# Mutations in a minibinder against a DUF3127 domain-containing protein

The binder covered a surface of β-strands and adjoining loops on a DUF3127 domain-containing protein from the Bacteroidota/Chlorobiota group. Exposed aromatic side chains lay there among lysines and arginines. All structures and binding outcomes described here were predicted by computation, and none came from an experiment.

Target sequence: MANAFDITGTIQAIMDTTQVTDTFKKREFVLEIADGNYPQSIKFQVTQDRTALLDNYKLGNQVKVTFNLKGRQFQRKDGTVDYWLNLECWRIESVQAGGPDTGTTDYSQIQPAVAGNISDDLEDLPF

Starting minibinder, 90 residues: GSFRERLLRRIERAIDRMLREQGFDRRSSRERRRLRRELIEYFEWLIDNFLQNHDPSFVISLYLEMREEFPEVNLREVGRVFFDGLRRYQ

The two are predicted to dock like this:
């Protein structure tokens, strides 16, 4: 909870799923986030079963993503210190633009479910 | 043996199998020895980083970085041995 954040943005890119091992996969996507005169293109990652959630979205969709900031100081192979950062997304929700008219309610009731899990425990991990 | 030592032994065997299956046993002995040494050093580094921080996304990011350093080999099977070994860490 203290390390859970959300942000609304427009899907700018959806990368192909990468099969890292026989039992682990990940997928990256990019949101364009409004920031005054300088929109930001921010890359997020989903893993395992959550990679399929992006099949329900297209470029240009407006979504709210919920994610964790994951980071670690580590020593690179050459001995220098570096910092790892990962925006690990675990929930994606459509942001529906409300129309001034009331004629679109039927479609809004059949939305893809966006599943999320706040726990970062070892479930769905390659190890 | 320790978890580290047992996993390294499995990885060394997997590297030797991979080099043989991918034709490196018929190439320069110097090149085969270099690849073997470098791969073992990289996997030692990955294991040591795993032991400091068990975050799977972190370890996977490091593994993918390593994989880009060795485009001349297919590390699919060695990677499977590595991650299978990490999954058994208790």
């Amino acid at each position: 909870m203290a390390n859970a954040f959300d942000i609304t943005g427009t899907i700018q890119a959806i990368m192909d799923t990468t099969q890292v091992t026989d039992t682990f996969k990940k997928r990256e996507f990019v949101l364009e986030i409004a920031d005054g005169n300088y929109p930001q293109s921010i890359k997020f990652q989903v893993t395992q079963d959550r990679t399929a959630l992006l099949d329900n979205y297209k470029l240009g969709n407006q979504v709210k993503v919920t994610f964790n900031l994951k980071g670690r100081q580590f020593q690179r192979k050459d001995g220098t210190v570096d910092y790892w950062l990962n925006l690990e997304c675990w929930r994606i929700e459509s942001v529906q633009a409300g129309g001034p008219d009331t004629g679109t309610t039927d479609y809004s009731q059949i939305q893809p479910a966006v599943a999320g899990n706040i726990s970062d425990d070892l479930e769905d991990l390659p190890f | 043996g320790s978890f580290r030592e047992r996993l390294l032994r499995r990885i060394e065997r997997a590297i030797d199998r991979m080099l043989r299956e991918q034709g490196f046993d018929r190439r320069s002995s110097r090149e085969r020895r270099r690849l073997r040494r470098e791969l073992i050093e990289y996997f030692e580094w990955l294991i040591d980083n795993f032991l400091q921080n068990h975050d799977p996304s972190f370890v996977i990011s490091l593994y993918l970085e390593m994989r880009e350093e060795f485009p001349e080999v297919n590390l699919r099977e060695v990677g499977r041995v590595f991650f299978d070994g990490l999954r058994r860490y208790q």

In the starting model, binder helix 3 lay across target Arg72, Phe74 and Trp84 and extended to Val20 and Phe24. Helix 2 met the target segment from Arg72 to Lys77, while helix 4 reached target Thr21, Asp22 and the C-terminal tail. Each design was made from the running best and compared with it.

## Design 1: Tyr42Asn

Tyr42, in binder helix 2, rested against target Lys77. Replacing it with asparagine was predicted to strengthen binding, and the mutation was carried forward. Asn42 formed a hydrogen bond to Lys77, and binder Glu69 gained a salt bridge to the same lysine, although binder Arg76 lost its bridge to target Asp22. Polar partners may have suited this loop lysine better than an aromatic ring did.

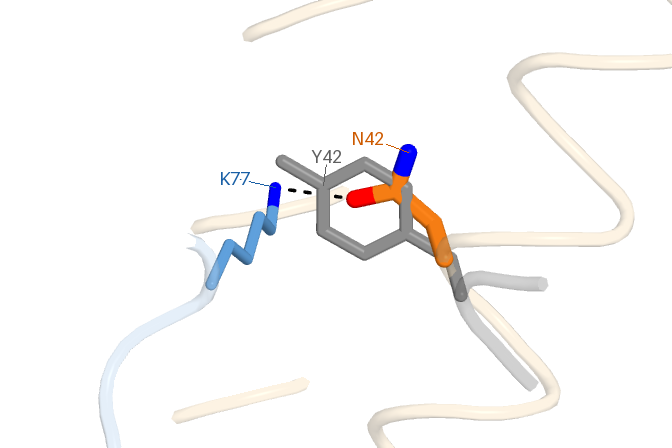
Tyr42Asn beside target Lys77, with the old side chain in gray, the new one in orange and the target in blue. Each close-up shows one of several predicted models, with close polar atoms joined by dashes; the text goes by what most predictions agree on, which may be fewer bonds.

## Design 2: Pro56Ile

At the start of binder helix 3, Pro56 touched Leu125 and Phe127 in the target's tail. With isoleucine there, predicted binding was essentially unchanged, and proline was retained. Ile56 found no stable partner, and binder Ser57 and Leu86 lost their packing against target Trp84 and Phe127, respectively. These tail contacts therefore seemed to contribute little.

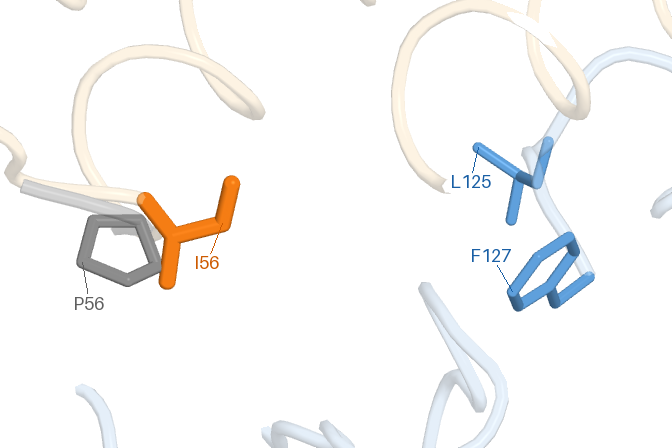
Pro56Ile with target Leu125 and Phe127.

## Design 3: Phe58Tyr

Tyrosine replaced Phe58, a binder helix 3 residue seated against target Arg72, Phe74 and Trp84. This design was predicted to bind more weakly and was set aside. Its placement on the target was too uncertain to assign contacts. The added hydroxyl may have crowded the site or been buried without a hydrogen-bond partner.

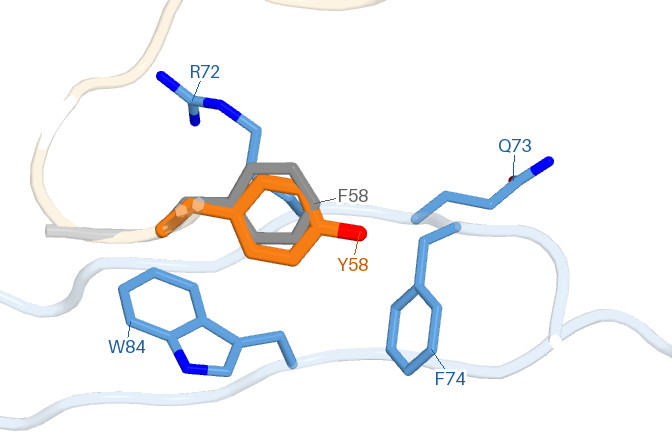
Phe58Tyr with target Arg72, Gln73, Phe74 and Trp84.

## Design 4: Phe58Trp

The same phenylalanine, nestled among target Arg72, Phe74 and Trp84, was changed to tryptophan. Predicted binding was greatly reduced, so the running best stood. No reliable arrangement of the complex emerged. Taken with the tyrosine result, this suggested that there was little room for a larger ring.

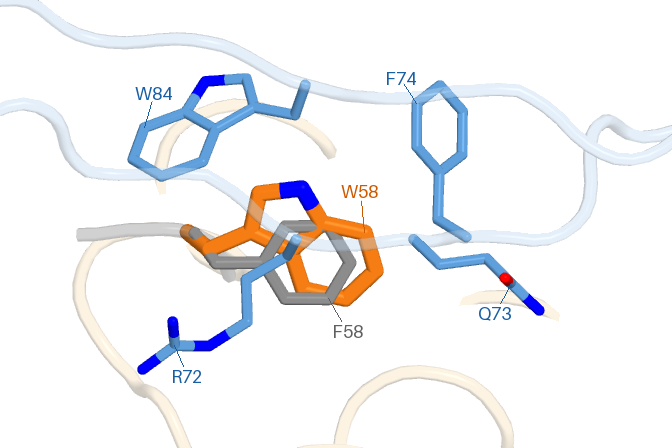
Phe58Trp with target Arg72, Gln73, Phe74 and Trp84.

## Design 5: Phe58Lys

Lysine introduced a flexible, charged chain where binder Phe58 had contacted target Arg72, Phe74 and Trp84. The mutation was predicted to weaken binding severely and was dropped. The binder could not be positioned with confidence. A positive charge would plausibly be costly beside Arg72, especially if the aromatic rings shielded it from water.

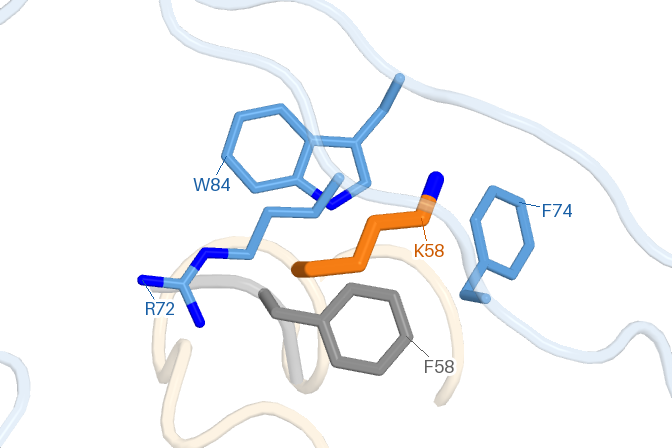
Phe58Lys with target Arg72, Phe74 and Trp84.

## Design 6: Asn42Pro + Glu69Tyr + Phe83Leu

Binder Asn42 and Glu69 held target Lys77 through a hydrogen bond and a salt bridge, while Phe83 in helix 4 lay against target Thr21, Pro126 and Phe127. Changing them to proline, tyrosine and leucine was predicted to diminish binding sharply, and none was kept. The modelled complex was unreliable. Proline could have distorted helix 2, and Lys77's polar partners had been replaced, but no single mutation could be blamed.

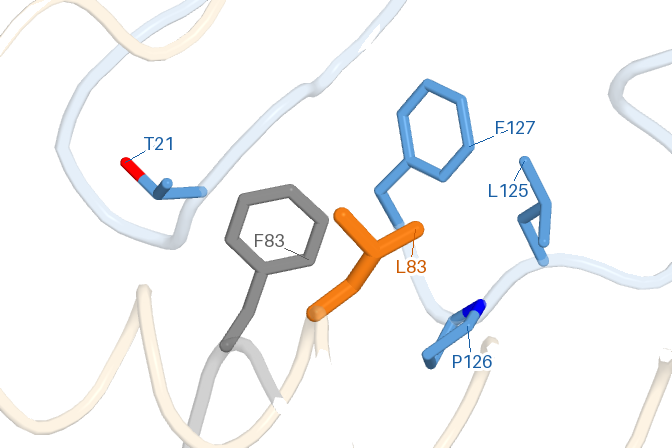
Phe83Leu with target Thr21, Leu125, Pro126 and Phe127.

## Design 7: Arg87Asn

Arg87, in binder helix 4, donated a hydrogen bond to the backbone of target Pro126 and leaned on Phe127. Asparagine left predicted binding about the same and was not adopted. Asn87 bonded to target Thr23 instead, while binder Pro56 and Leu86 lost touch with target Phe127. Either the new bond offset those losses or the tail again mattered little.

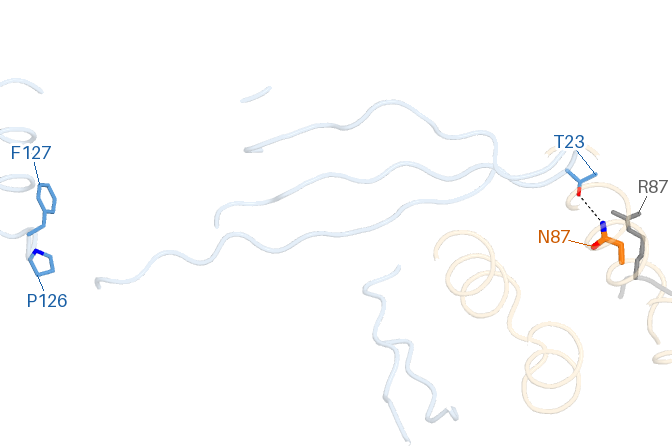
Arg87Asn with target Thr23, Pro126 and Phe127.

## Design 8: Ser61Ala + Arg80Tyr + Phe83Trp

Binder Ser61 touched and hydrogen-bonded to target Trp84, Arg80 paired with target Asp22, and Phe83 contacted target Thr21, Pro126 and Phe127. After their replacement by alanine, tyrosine and tryptophan, predicted binding was effectively unchanged, and the running best stayed in place. Ala61 still touched Trp84 without the hydrogen bond, Tyr80 only grazed Asp22, and Trp83 kept the partners of Phe83. The lost polar contacts may have been dispensable, or the larger ring may have compensated.

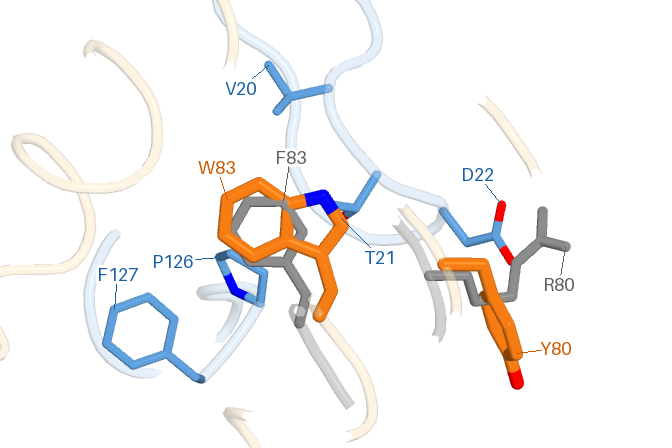
Phe83Trp and Arg80Tyr with target Val20, Thr21, Asp22, Pro126 and Phe127.

## Design 9: Phe58Leu

Leucine replaced the ring of binder Phe58 against target Arg72, Phe74 and Trp84. The design was predicted to bind more tightly and became the running best. Leu58 kept the same neighbors. Binder Asn49 and Asn53 gained hydrogen bonds to the backbone of target Gln75 and Gln73, respectively, while binder Asp55 lost a salt bridge to target Lys70. A compact nonpolar side chain probably fitted this site better, letting helix 2 settle against the target strand.

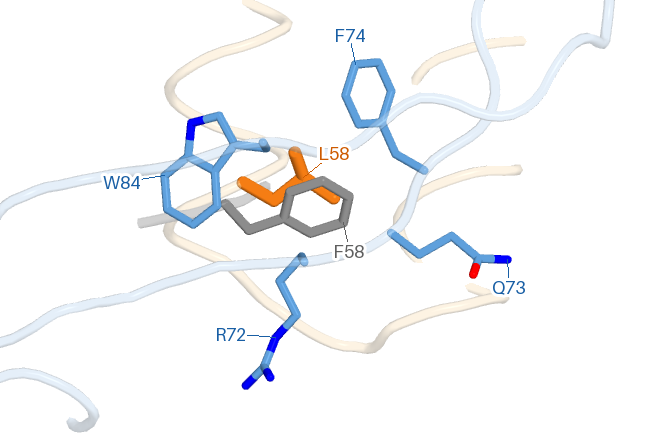
Phe58Leu with target Arg72, Gln73, Phe74 and Trp84.

## Design 10: Leu58Met + Leu62Phe + Phe83Leu

Binder Leu58 sat against target Arg72, Phe74 and Trp84, Leu62 against target Phe74, and Phe83 against target Thr21 and Phe127. Exchanging them for methionine, phenylalanine and leucine was predicted to weaken binding greatly, and the set was discarded. No trustworthy contacts could be read from the model. All the replacements were hydrophobic, which pointed to shape as the difficulty, although their separate effects were unresolved.

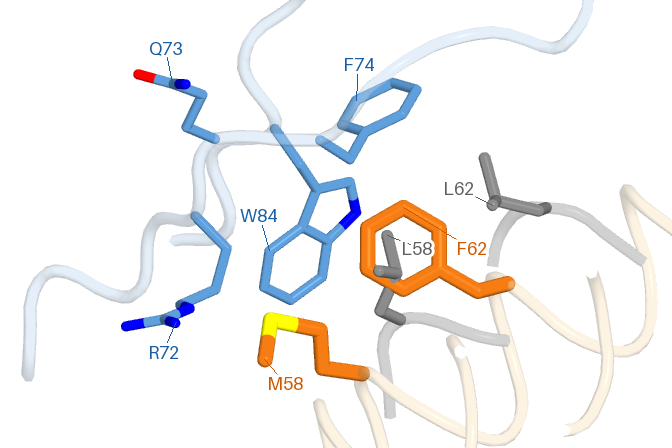
Leu58Met and Leu62Phe with target Arg72, Gln73, Phe74 and Trp84.

## Design 11: Ser61Asp

Aspartate took the place of Ser61, the binder helix 3 residue that touched and hydrogen-bonded to target Trp84. Predicted binding was improved, and the mutation joined the running best. Asp61 preserved those interactions and added a salt bridge to target Lys26, while binder Pro56 picked up a contact with target Leu122. The likely advantage was that a short carboxylate could accept a hydrogen bond from the indole and pair with the lysine at once.

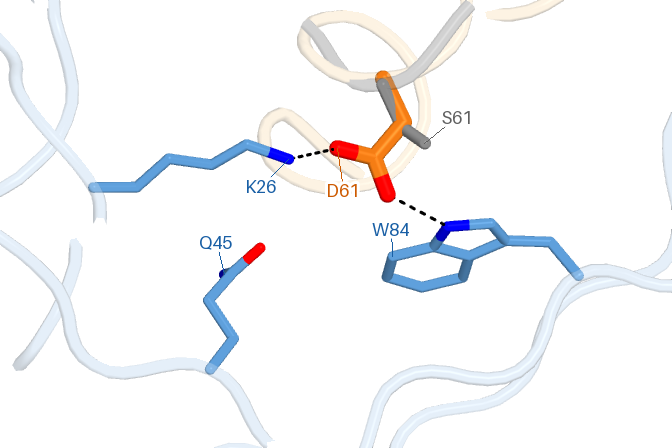
Ser61Asp with target Lys26, Gln45 and Trp84.

## Design 12: Leu62Phe

Binder Leu62, which abutted target Phe74 from helix 3, was changed to phenylalanine on its own. This was predicted to diminish binding, so leucine stayed. Phe62 still met Phe74, as binder Trp45 now did too, while binder Pro56 lost target Leu122. These contacts did not clearly explain the result, though the ring may have been too bulky.

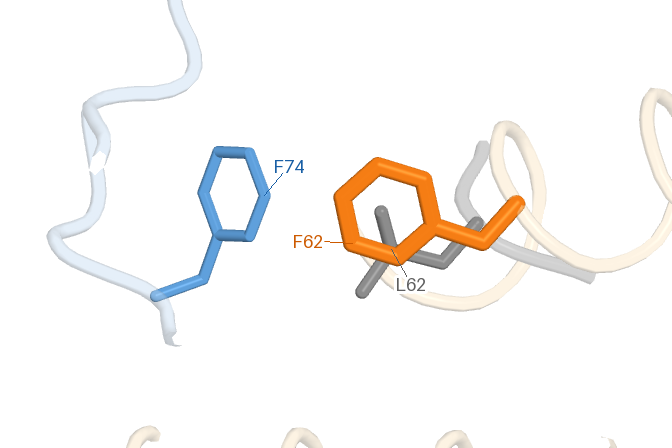
Leu62Phe with target Phe74.

## Design 13: Asp61Trp

Binder Asp61 bridged to target Lys26 and engaged Trp84 through packing and a hydrogen bond. The tryptophan variant was predicted to bind more weakly and was not retained. Trp61 lay against target Phe74 and Trp84 but made neither polar interaction, and binder Pro56 parted from target Leu122. Extra aromatic contact apparently did not repay the loss of the carboxylate.

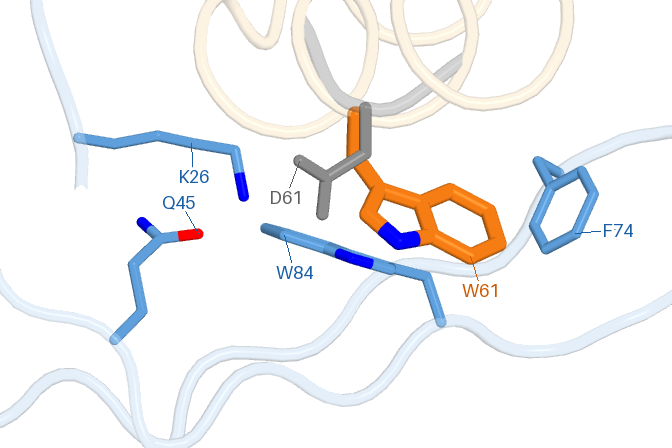
Asp61Trp with target Lys26, Gln45, Phe74 and Trp84.

## Design 14: Asn49Glu + Leu58Met + Asp61Asn

Binder Asn49 bonded to the backbone of target Gln75, Leu58 contacted target Arg72, Phe74 and Trp84, and Asp61 engaged target Lys26 and Trp84. With glutamate, methionine and asparagine in their places, predicted binding was steeply reduced, and the running best was kept. The bound geometry was uncertain. Removing a hydrogen-bond donor at 49 or the charge at 61 could have contributed. Leu58Met had also appeared in design 10 but was not isolated in either case.

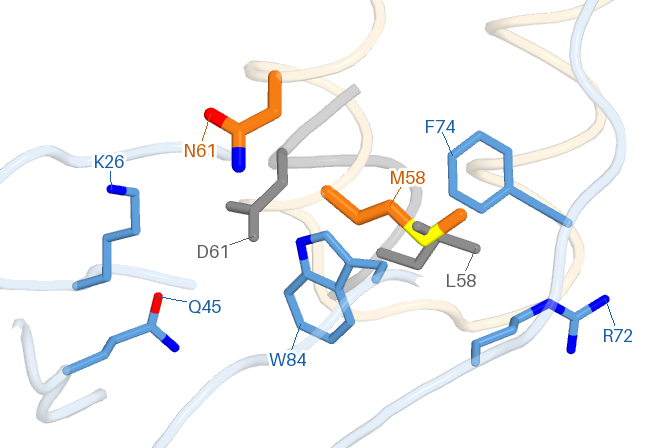
Leu58Met and Asp61Asn with target Lys26, Gln45, Arg72, Phe74 and Trp84.

## Design 15: Asn53Thr + Ser57Asp + Gly79Ala

Asn53 in binder helix 2 touched target Arg72 and bonded to the Gln73 backbone. Ser57 in helix 3 touched target Trp84, and Gly79 in helix 4 had no consistent partner. Substituting threonine, aspartate and alanine was predicted to boost binding, and all three were carried forward.

Asp57 lay against target Thr47 and Trp84, hydrogen-bonded to Gln48 and formed a salt bridge with Lys70, despite the nearby negative charge of target Glu88. Thr53 kept only the Arg72 contact, and Ala79 brushed target Val20 and Thr21. Binder Asp55 regained target Lys70 and met Trp84, binder Pro56 traded target Leu122 and Leu125 for Phe24, and binder Ile60 lost target Val20. The polar network around Asp57 offered a plausible explanation, but alanine may also have steadied helix 4, and the gain could be credited only to the combination.

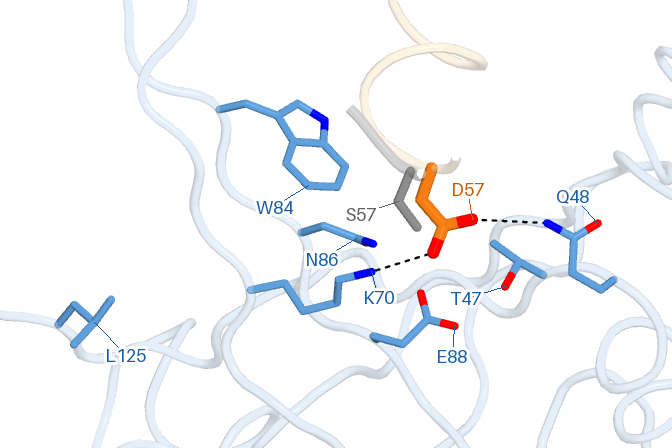
Ser57Asp with target Thr47, Gln48, Lys70, Trp84, Asn86, Glu88 and Leu125.

## Design 16: Leu58Phe

Binder Leu58, still against target Arg72, Phe74 and Trp84, was returned to phenylalanine. The reversion was predicted to weaken binding, and leucine remained. Phe58 reached the same residues, and new contacts linked binder Trp45 to target Phe74 and binder Asp61 to target Asn86. However, binder Asn49 lost its bond to the target Gln75 backbone, and binder Asp55 and Asp57 no longer touched Trp84. As design 9 had suggested, the ring seemed to hinder the seating of neighboring residues.

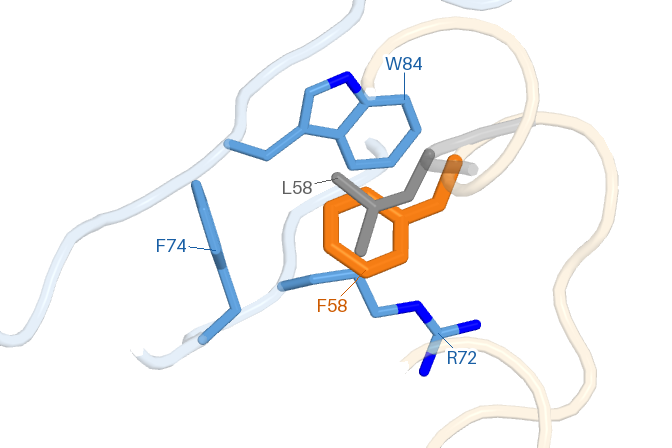
Leu58Phe with target Arg72, Phe74 and Trp84.

## Design 17: Phe24Leu + Glu72Lys + Glu77Ser

The binder's own Phe24 and Glu72, both in loops, and its Glu77 in helix 4 had no lasting contact with the target. With leucine, lysine and serine at these positions, predicted binding was about the same, and the mutations were not adopted. The new residues did not engage the target either, which probably explained the lack of effect.

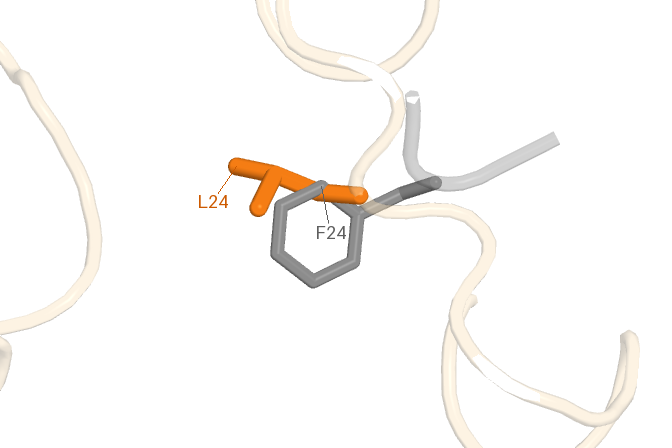
Binder Phe24Leu, with the old binder superimposed on the new pose and no target residue near enough to draw.

## The overall best design

Design 15 was the overall best, carrying Tyr42Asn + Asn53Thr + Ser57Asp + Phe58Leu + Ser61Asp + Gly79Ala. It was predicted to bind far more tightly than the starting minibinder, and its interface was modelled with confidence.

Final sequence: GSFRERLLRRIERAIDRMLREQGFDRRSSRERRRLRRELIENFEWLIDNFLQTHDPDLVIDLYLEMREEFPEVNLREVARVFFDGLRRYQ

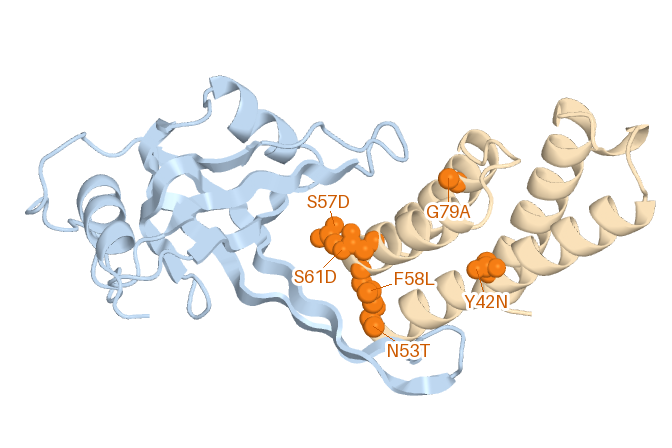
The whole final complex, with the target in pale blue, the binder in pale orange and the side chains that differ from the start as orange spheres.

## What the predictions favored

The predictions favored compact hydrophobic side chains on binder helix 3, facing target Arg72, Phe74 and Trp84. Leucine was preferred to phenylalanine at both 58 and 62. Around this center, they favored acidic and polar partners for the target's lysines: Asp61 for Lys26, Asn42 and Glu69 for Lys77, and Asp55 and Asp57 for Lys70, although Asp57 was tested only in combination.

In the final model, binder Trp45, Asn49 and Gln52 also hydrogen-bonded to the target backbone at Gln75 or Gln73. Binder Pro56, Ile60, Tyr63, Leu64 and Phe83 covered the loop around target Val20 and Phe24. Contacts with the target's tail appeared expendable.

The predictions argued against larger rings or lysine at 58, phenylalanine at 62, and trading the carboxylate at 61 for tryptophan. Methionine at 58, proline at 42 and leucine at 83 warranted caution, but only on the evidence of combined mutations.